# Reading a minibinder interface on pseudouridine synthase D

A phenylalanine on a strand near the target's N-terminus is the landmark of this site, which runs across neighboring strands to the loops and short helix at the C-terminal end. The target is ribosomal large subunit pseudouridine synthase D from Deferribacterales, possibly a single domain of it, and the binder is a helical miniprotein of 92 residues.

Target sequence: MEILFADNHVIAATKPAGIPTQPSDGHRDSFEESVKLWLKERDGKTGNVFLHALHRLDTPVSGAVLFAKTDKALSRLNASMRDKKHKKVYMAVVEGVFKNTSGTLKHYHSHMRFMAKVTDKPHEGSKEAVLTYEVKAVDGGRSLVEITLDTGRYHQIRSQFAHIGHPIFGDEKYGSKNRMDSGAIALHHYRMGFVHPVSKEFVTVVSPLPDVFPFSRFSDL

Starting binder sequence: SEEERRKRRNARRVRRIAQRLLRMLEAGNKNEDAMYEIVAKLMYLLRRIGTPEIYEILRELTKKMIAAAKKKGKSPSLIFAIEQLREKAMRG

Backbone model:
């Protein structure tokens, strides 16, 4: 278990790709449960442990996840998230090479059953989806991109980059012709900032890029 | 051999990166965002290209980094990140 920050109130840890963040629909295996078990073993506890994720990563996505260890911490962190005091930076490997090395993607997004629909103009039930990006490196016809979210729509990064012709590597659902092991896609929640629920200081955590292809091509020596 | 030369090149690179972070900490550099990035890179490199020499380098330098970070009043989360890097280096 890669722990990025931990104290009596919060845990930030790296979720591996291929596991859901929270339990769903009769599915007990989750990253949240894994962190609960880790806490129980560390602390020698046999009873229930309070632990709740503040946000979710898609199952194939890796990276930093923030958990509250108390109900009070959960309430305070939820409040600061509503006030947009948290920061989230992703790293992705996408297919293709960009003409512009930075930019803002603004599209209209709706949640379909198992996919996001993204269009250049509003459509029925759509809401704005906004992100900014910076290309950090190019290798073998693929780009490593740093992404900052303004909004957090369902499959937002995956669908917006596919819409502009740069699907995330391994994201077959959104048009990548490549596959990664373990049901992963090359999308990683890289850096996260939050307001500590007790000290009120700003906390930054960085989840190192996974040592797997294609990420390994960009962090090589 | 070529493998031994590659290992030595990798060790020199890790040492340079780690020494850069230590100098930033000792100087009281205020750019903590850059320091978080360097710690994450060192953690990644330790996992990818870790050798006995690299583990020893990081055991030595993370001890100094933690001391300097505490002396200069760096953020608890940055100190925690360096401590995790050291914990990994101590297990190598």
């Amino acid at each position: 278990m890669e722990i990025l920050f931990a104290d009596n109130h919060v845990i930030a840890a790296t979720k591996p790709a291929g596991i859901p963040t929270q339990p769903s629909d009769g599915h007990r295996d989750s990253f949240e449960e894994s962190v609960k078990l880790w806490l129980k073993e560390r602390d020698g506890k046999t009873g229930n442990v309070f632990l709740h994720a503040l946000h979710r990563l898609d199952t194939p996505v890796s990276g930093a996840v923030l958990f509250a260890k108390t109900d009070k911490a959960l309430s305070r962190l939820n409040a600061s998230m509503r006030d947009k005091k948290h920061k989230k930076v992703y790293m992705a490997v996408v297919e293709g090479v960009f003409k512009n090395t930075s930019g803002t993607l603004k599209h209209y997004h709706s949640h379909m059953r198992f996919m996001a629909k993204v269009t250049d103009k509003p459509h029925e039930g759509s809401k704005e989806a906004v992100l900014t990006y910076e290309v950090k490196a190019v290798d073998g016809g693929r780009s490593l991109v740093e992404i900052t979210l303004d909004t957090g729509r369902y499959h937002q990064i995956r669908s917006q980059f596919a819409h502009i012709g740069h699907p995330i590597f391994g994201d077959e659902k959104y048009g990548s012709k490549n596959r990664m092991d373990s049901g992963a896609i090359a999308l990683h929640h890289y850096r996260m900032g939050f307001v500590h629920p007790v000290s009120k200081e700003f906390v930054t955590v960085v989840s190192p890029l996974p040592d797997v292809f294609p990420f390994s091509r960009f962090s090589d020596l | 051999s070529e493998e031994e030369r590659r290992k030595r090149r990798n060790a020199r690179r890790v040492r340079r990166i780690a020494q850069r972070l230590l100098r930033m900490l000792e100087a009281g550099n205020k750019n903590e965002d850059a320091m978080y990035e360097i710690v994450a890179k060192l953690m990644y490199l330790l996992r990818r290209i870790g050798t006995p020499e690299i583990y020893e380098i990081l055991r030595e330098l993370t001890k100094k980094m933690i001391a300097a970070a505490k002396k200069k009043g760096k953020s608890p989360s940055l100190i925690f990140a360096i401590e995790q890097l050291r914990e990994k280096a101590m297990r190598g």

All structures and outcomes here are computed rather than measured, with each effect judged by comparing modelled interfaces.

At the start, binder helix 2 lies across target V206 and P208 and reaches the charged target residues E2, R191 and D211. Binder helix 4 meets the landmark phenylalanine, F5. Each round makes one or more replacements in the current lead, meaning the best design so far, and is compared with it.

## Helices 2 and 4 against the target's strands

Round 1: What do the binder replacements N31D and P76N do together?

Prediction: Predicted affinity increases, and both are carried forward. Binder position 31, in a loop, has no lasting contact with the target before or after. On helix 4, P76 grazes target F5 and E201, whereas N76 has no regular partner. The contacts do not explain the gain, and neither replacement can be credited alone.

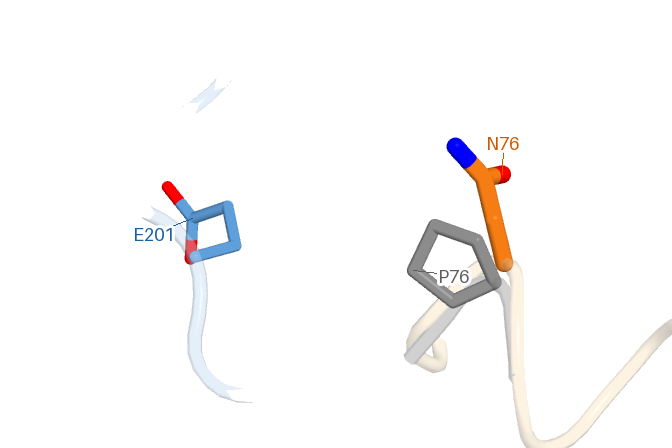
P76N near target E201, with the old side chain in gray, the new one in orange and the target's residues in blue. In every panel, a dashed line is a polar contact in that particular model; the text goes by what most predictions agree on, which may be fewer bonds.

Round 2: How does A40G, on binder helix 2, fare?

Prediction: Modelled affinity decreases sharply. The methyl group of A40 rests against target V206 and P208, and with glycine the binder has no reliable placement. Glycine probably both empties a small hydrophobic contact and makes the helix less stable.

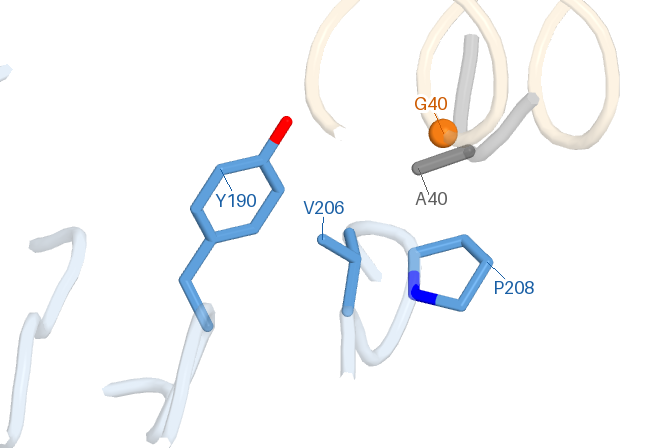
A40G beside target Y190, V206 and P208.

Round 3: What follows from S77D on binder helix 4?

Prediction: A large decrease in expected affinity follows. S77 sits against the ring of target F5, and the aspartate variant cannot be docked with confidence. A likely reason is that aspartate is too large for this spot, with the added cost of shielding a charge from water.

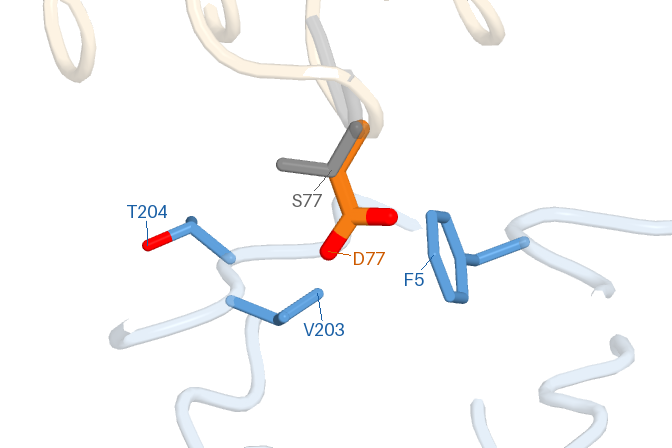
S77D, overlaid on the earlier design's pose, with target F5, V203 and T204.

## The target's C-terminal end and the F5 patch

Round 4: What happens when R13Q on binder helix 1 is paired with L45F on helix 2?

Prediction: The pair decreases predicted affinity and is dropped. R13 lies against target D220, while Q13 meets L221 instead. L45 has no consistent target contact, but F45 reaches both D220 and L221. Nearby, binder Y44 gains a hydrogen bond to target S219, and binder K41 loses one to that residue's backbone. This round alone cannot divide the cost between the replacements.

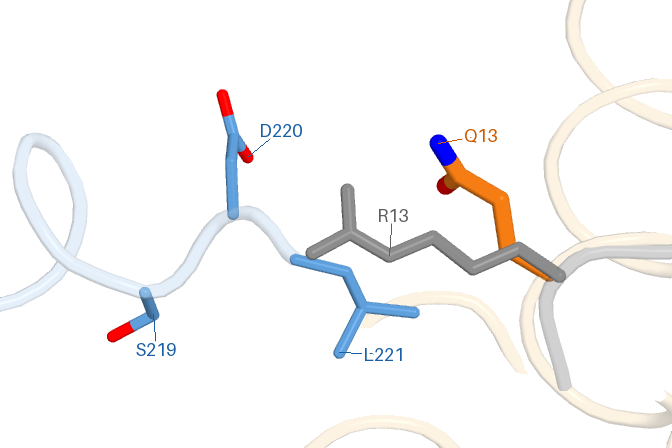
R13Q near target S219, D220 and L221.

Round 5: What is the effect of S77M on binder helix 4?

Prediction: Computed affinity decreases steeply. Serine's contact with target F5 gives way to a complex with no dependable arrangement. Methionine often suits an aromatic neighbor, so its failure alongside aspartate suggests that space at this position matters more than polarity.

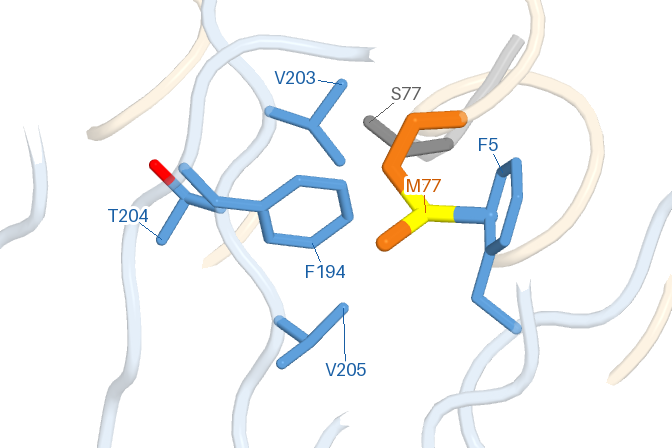
S77M among target F5, F194, V203, T204 and V205.

Round 6: How does the binder respond to F80M, also on helix 4?

Prediction: Its predicted affinity decreases greatly. F80 covers target I3, L4, F5 and A6, and no convincing pose emerges with methionine. The flexible chain is still hydrophobic, but it presumably cannot stand in for a flat, rigid ring on this stretch.

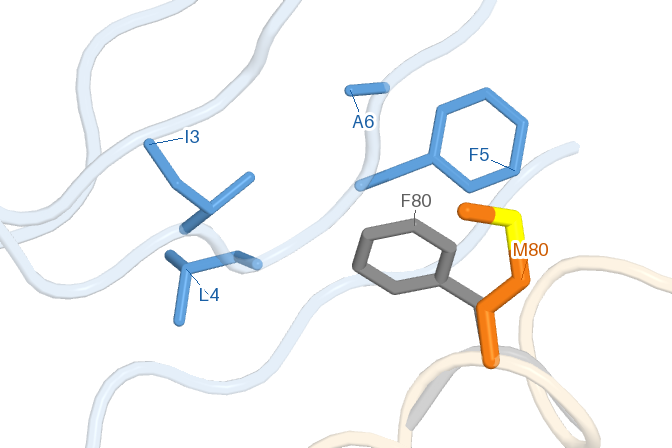
F80M, placed on the earlier design's pose, with target I3, L4, F5 and A6.

Round 7: What does R48I do on binder helix 2?

Prediction: It brings a large decrease in modelled affinity. In the current lead, R48 forms a salt bridge with target D211 and hydrogen bonds to S219 and the backbone of S216. With isoleucine, the binder's position becomes uncertain, plausibly because a short nonpolar side chain can supply none of these bonds.

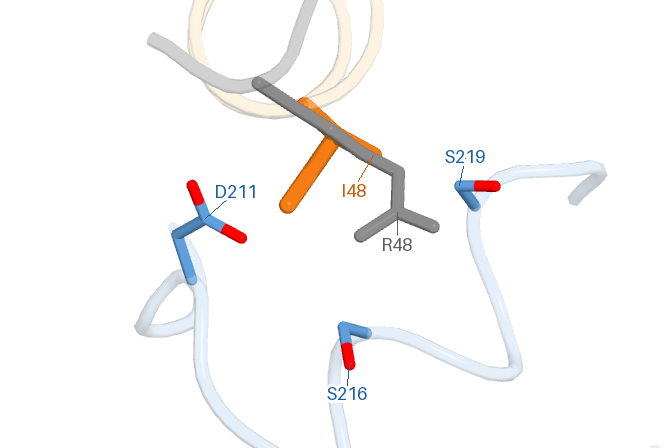
R48I facing target D211, S216 and S219.

Round 8: What about binder L45F by itself?

Prediction: Expected affinity decreases, so leucine stays. Where L45 makes no regular contact, F45 just brushes target S219, and binder K41 again loses its hydrogen bond to the S219 backbone. The ring may disturb the fit of the target's tail. L45F could thus account for the loss in round 4, leaving the effect of R13Q unknown.

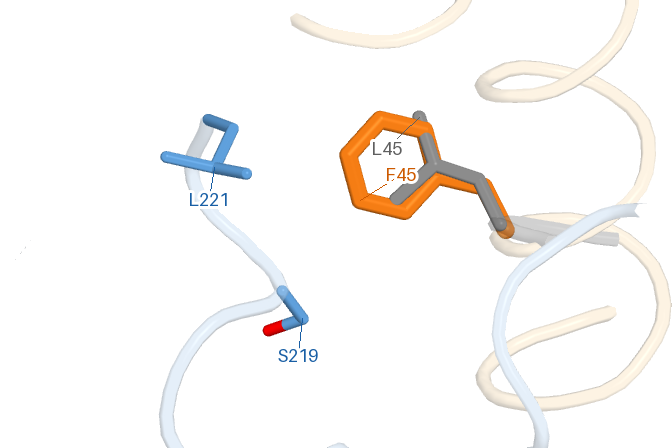
L45F near target S219 and L221.

Round 9: Where does F80W on helix 4 leave the binder?

Prediction: It falls far behind the current lead in predicted affinity. Phenylalanine fits along target I3 through A6, but the tryptophan variant has no well-defined pose. Being aromatic is apparently not enough, and the fused rings may be too wide for the space.

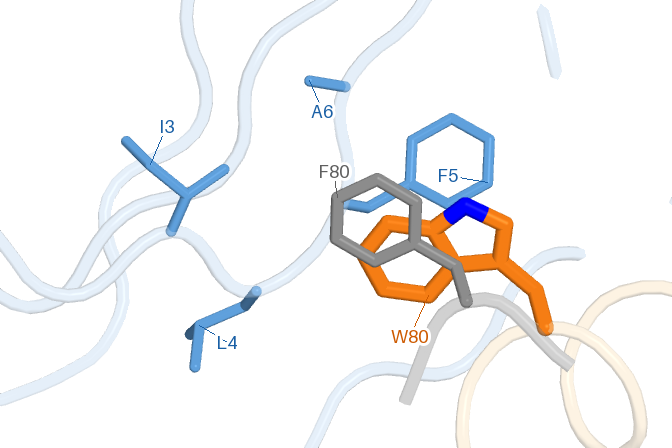
F80W beside target I3, L4, F5 and A6.

Round 10: What comes of combining R47Y on binder helix 2 with S77M on helix 4?

Prediction: Computed affinity decreases heavily. In the current lead, R47 makes a salt bridge with target E2 and a hydrogen bond to the backbone of L209, while S77 touches target F5. The variant cannot be placed reliably. Since S77M causes a large loss on its own, this says little about R47Y.

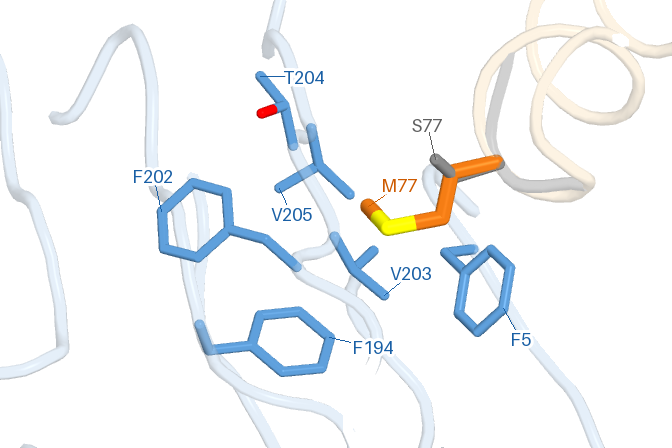
S77M, overlaid on the earlier design's pose, with target F5, F194 and F202 through V205.

## Along the face of helix 2

Round 11: How does D33V on binder helix 2 fare?

Prediction: Predicted affinity increases greatly, and D33V joins N31D and P76N in the current lead. D33 only skims target T204, whereas V33 settles against target R191. Binder E37 also gains contact with target V206. Although an acid might seem the natural neighbor for arginine, D33 forms no salt bridge with it. Valine probably makes better use of the hydrocarbon part of that long side chain.

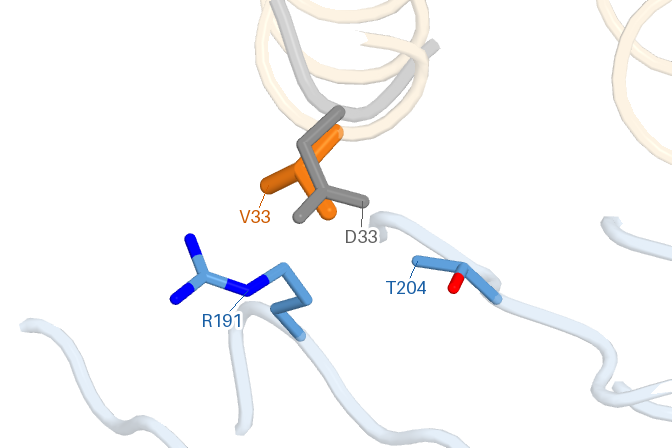
D33V next to target R191 and T204.

Round 12: What happens when R47E reverses a charge on binder helix 2?

Prediction: There is a sharp decrease in modelled affinity. R47 pairs with target E2, and the glutamate variant finds no trustworthy pose. Putting an acid opposite an acid likely turns attraction into repulsion.

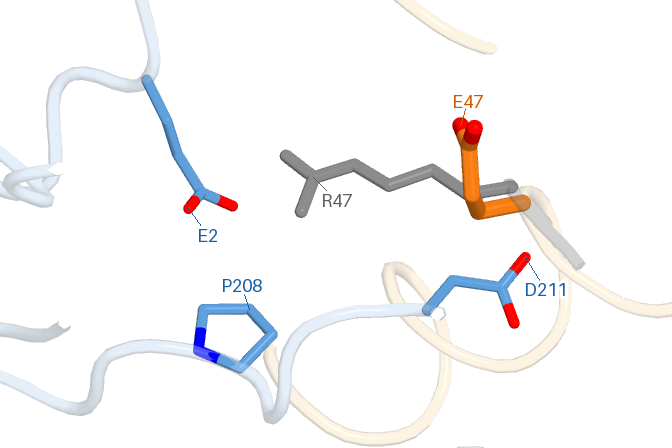
R47E with target E2, P208 and D211.

Round 13: What is the effect of K41I on the same helix?

Prediction: Expected affinity decreases by a wide margin. Binder K41 lies along L221, the last residue of the target sequence, and hydrogen bonds to its backbone. I41 hardly reaches it. Holding the end of the chain seems to need lysine's length and its charged, hydrogen-donating tip.

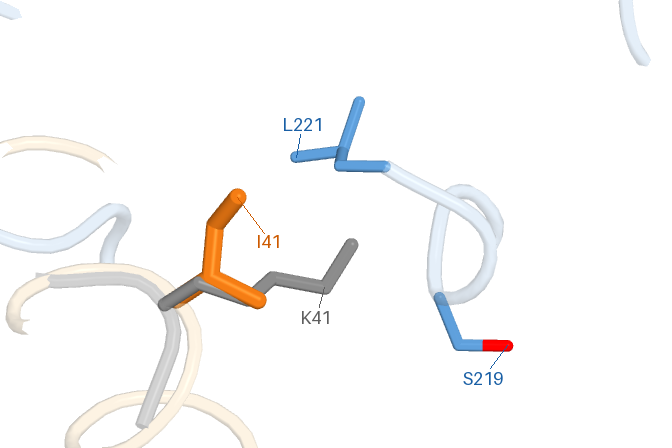
K41I near target S219 and L221.

Round 14: What does Y36A do on binder helix 2?

Prediction: It increases computed affinity and is kept in the current lead. Y36 leans on target T204 and V206, while A36 makes only glancing contact with V206. Binder R13 also loses a salt bridge with target D220. These losses do not explain a gain, though removing a bulky ring might let the helix sit more comfortably on the strand.

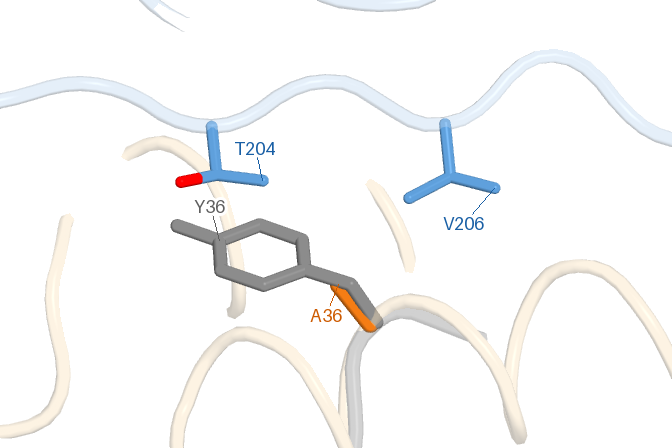
Y36A beside target T204 and V206.

Round 15: How do A40K and R47K act together on binder helix 2?

Prediction: Together they decrease predicted affinity severely. The binder adopts a different pose, in which position 40 leaves target V206 and P208 and forms a salt bridge with target E2. Position 47, the former partner of E2, is left without a stable contact. Lysine may not fit where alanine sits, but neither replacement is tested alone. A new salt bridge can evidently accompany a poorer interface.

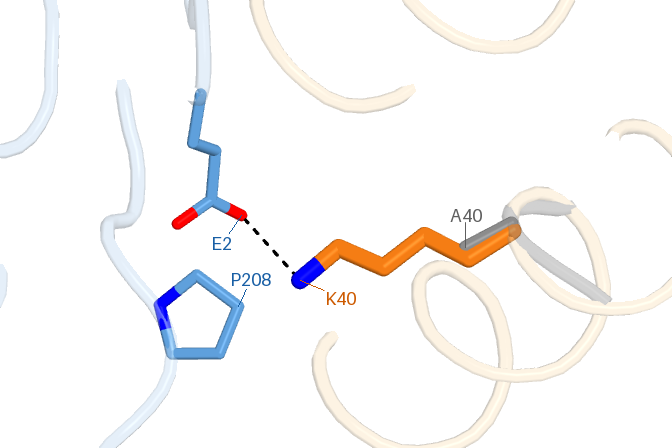
A40K with target E2 and P208, the old binder overlaid on the new pose.

## The strand surface around target F5 and R191

Round 16: What results from K41L on binder helix 2 plus S77E on helix 4?

Prediction: Modelled affinity decreases drastically. The current lead holds target L221 through K41 and target F5 through S77, and the variant has no clear docking position. Either replacement could be responsible, since leucine lacks lysine's hydrogen-bonding tip and glutamate is much larger than serine.

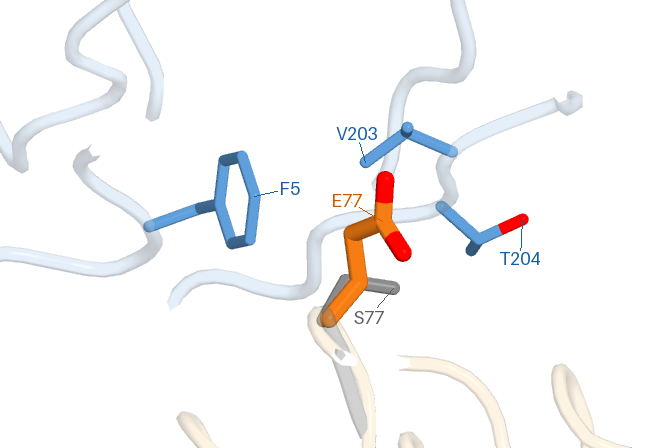
S77E, placed on the earlier design's pose, with target F5, V203 and T204.

Round 17: How does the binder respond to E37F on helix 2?

Prediction: Its expected affinity decreases strongly. Both side chains contact target Y190, R191 and V206, but only glutamate forms a salt bridge with R191. The variant removes a like-charge approach to target E146 and regains the bridge between binder R13 and target D220, yet still loses. This suggests that the pairing with R191 is worth more, although the ring's bulk may also count against it.

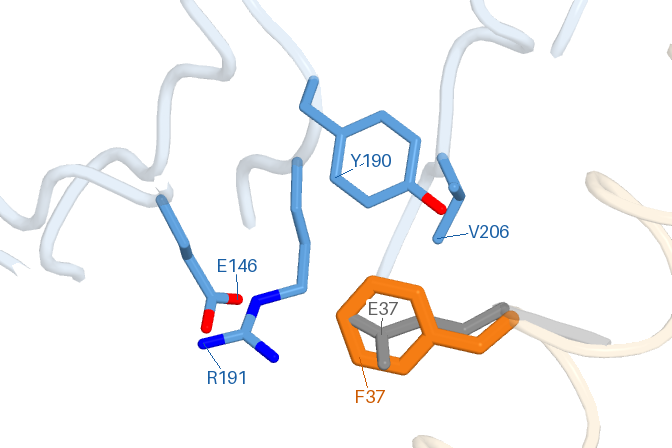
E37F among target E146, Y190, R191 and V206.

Round 18: What follows from F80Y on binder helix 4?

Prediction: Predicted affinity is essentially unchanged, and the current lead keeps phenylalanine. Y80 covers target I3, L4, F5 and A6 just as F80 does. Taken with methionine and tryptophan, this points to a preference for a single six-membered ring, with room for a hydroxyl but no evident reward for it.

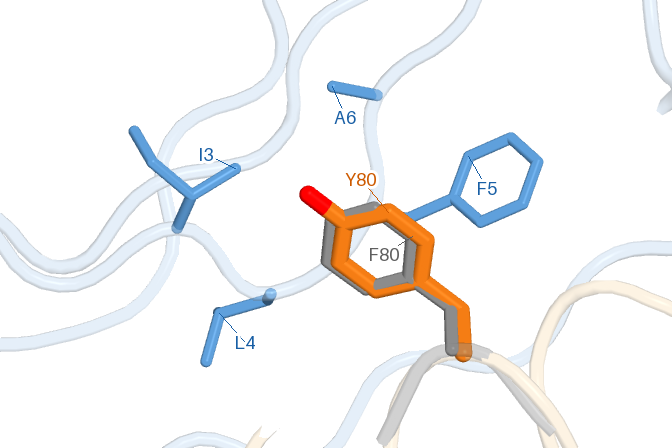
F80Y against target I3, L4, F5 and A6.

## The interface as a whole

The best design overall is the one from round 14, carrying N31D, D33V, Y36A and P76N. Its predicted affinity is far above that of the start, and its interface is modelled with confidence.

Final binder sequence: SEEERRKRRNARRVRRIAQRLLRMLEAGNKDEVAMAEIVAKLMYLLRRIGTPEIYEILRELTKKMIAAAKKKGKSNSLIFAIEQLREKAMRG

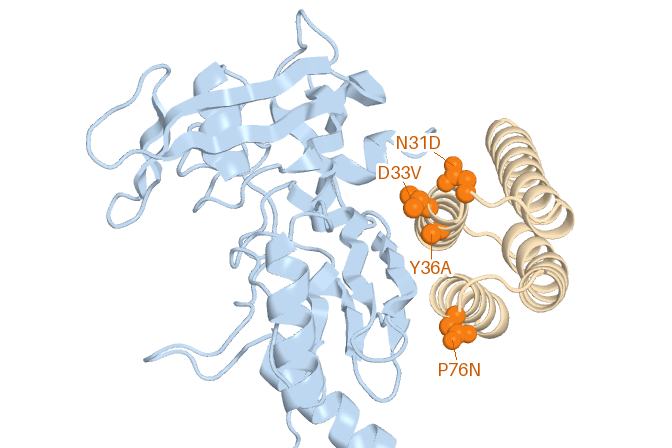
The final complex, with the target in pale blue, the binder in pale orange and the side chains that differ from the start as orange spheres.

What does this target want from a binder?

On the target's strands, the predictions favor side chains of closely matched size. Binder position 80 needs phenylalanine or tyrosine over target I3 through A6, with a small serine at 77 beside target F5. Alanine suits binder position 40 against target V206 and P208, and it does better than tyrosine at 36. Valine at binder position 33, against target R191 and T204, gives the largest predicted gain.

Around that center, the predictions favor long charged side chains with specific partners: binder E37 with target R191, binder R47 with target E2, binder R48 with target D211 and S216, and binder K41 with the backbone of target L221. Binder M43 and Y44 line the target's loop from P208 to P210, and binder R13 bonds to the target's tail, but none of these is varied on its own.

The modelled results argue against larger residues at binder position 77, methionine or tryptophan at 80, glycine at 40 and phenylalanine at 45. They also disfavor reversing the charge at 47 or trading the charged residues at 37, 41 and 48 for hydrophobic ones.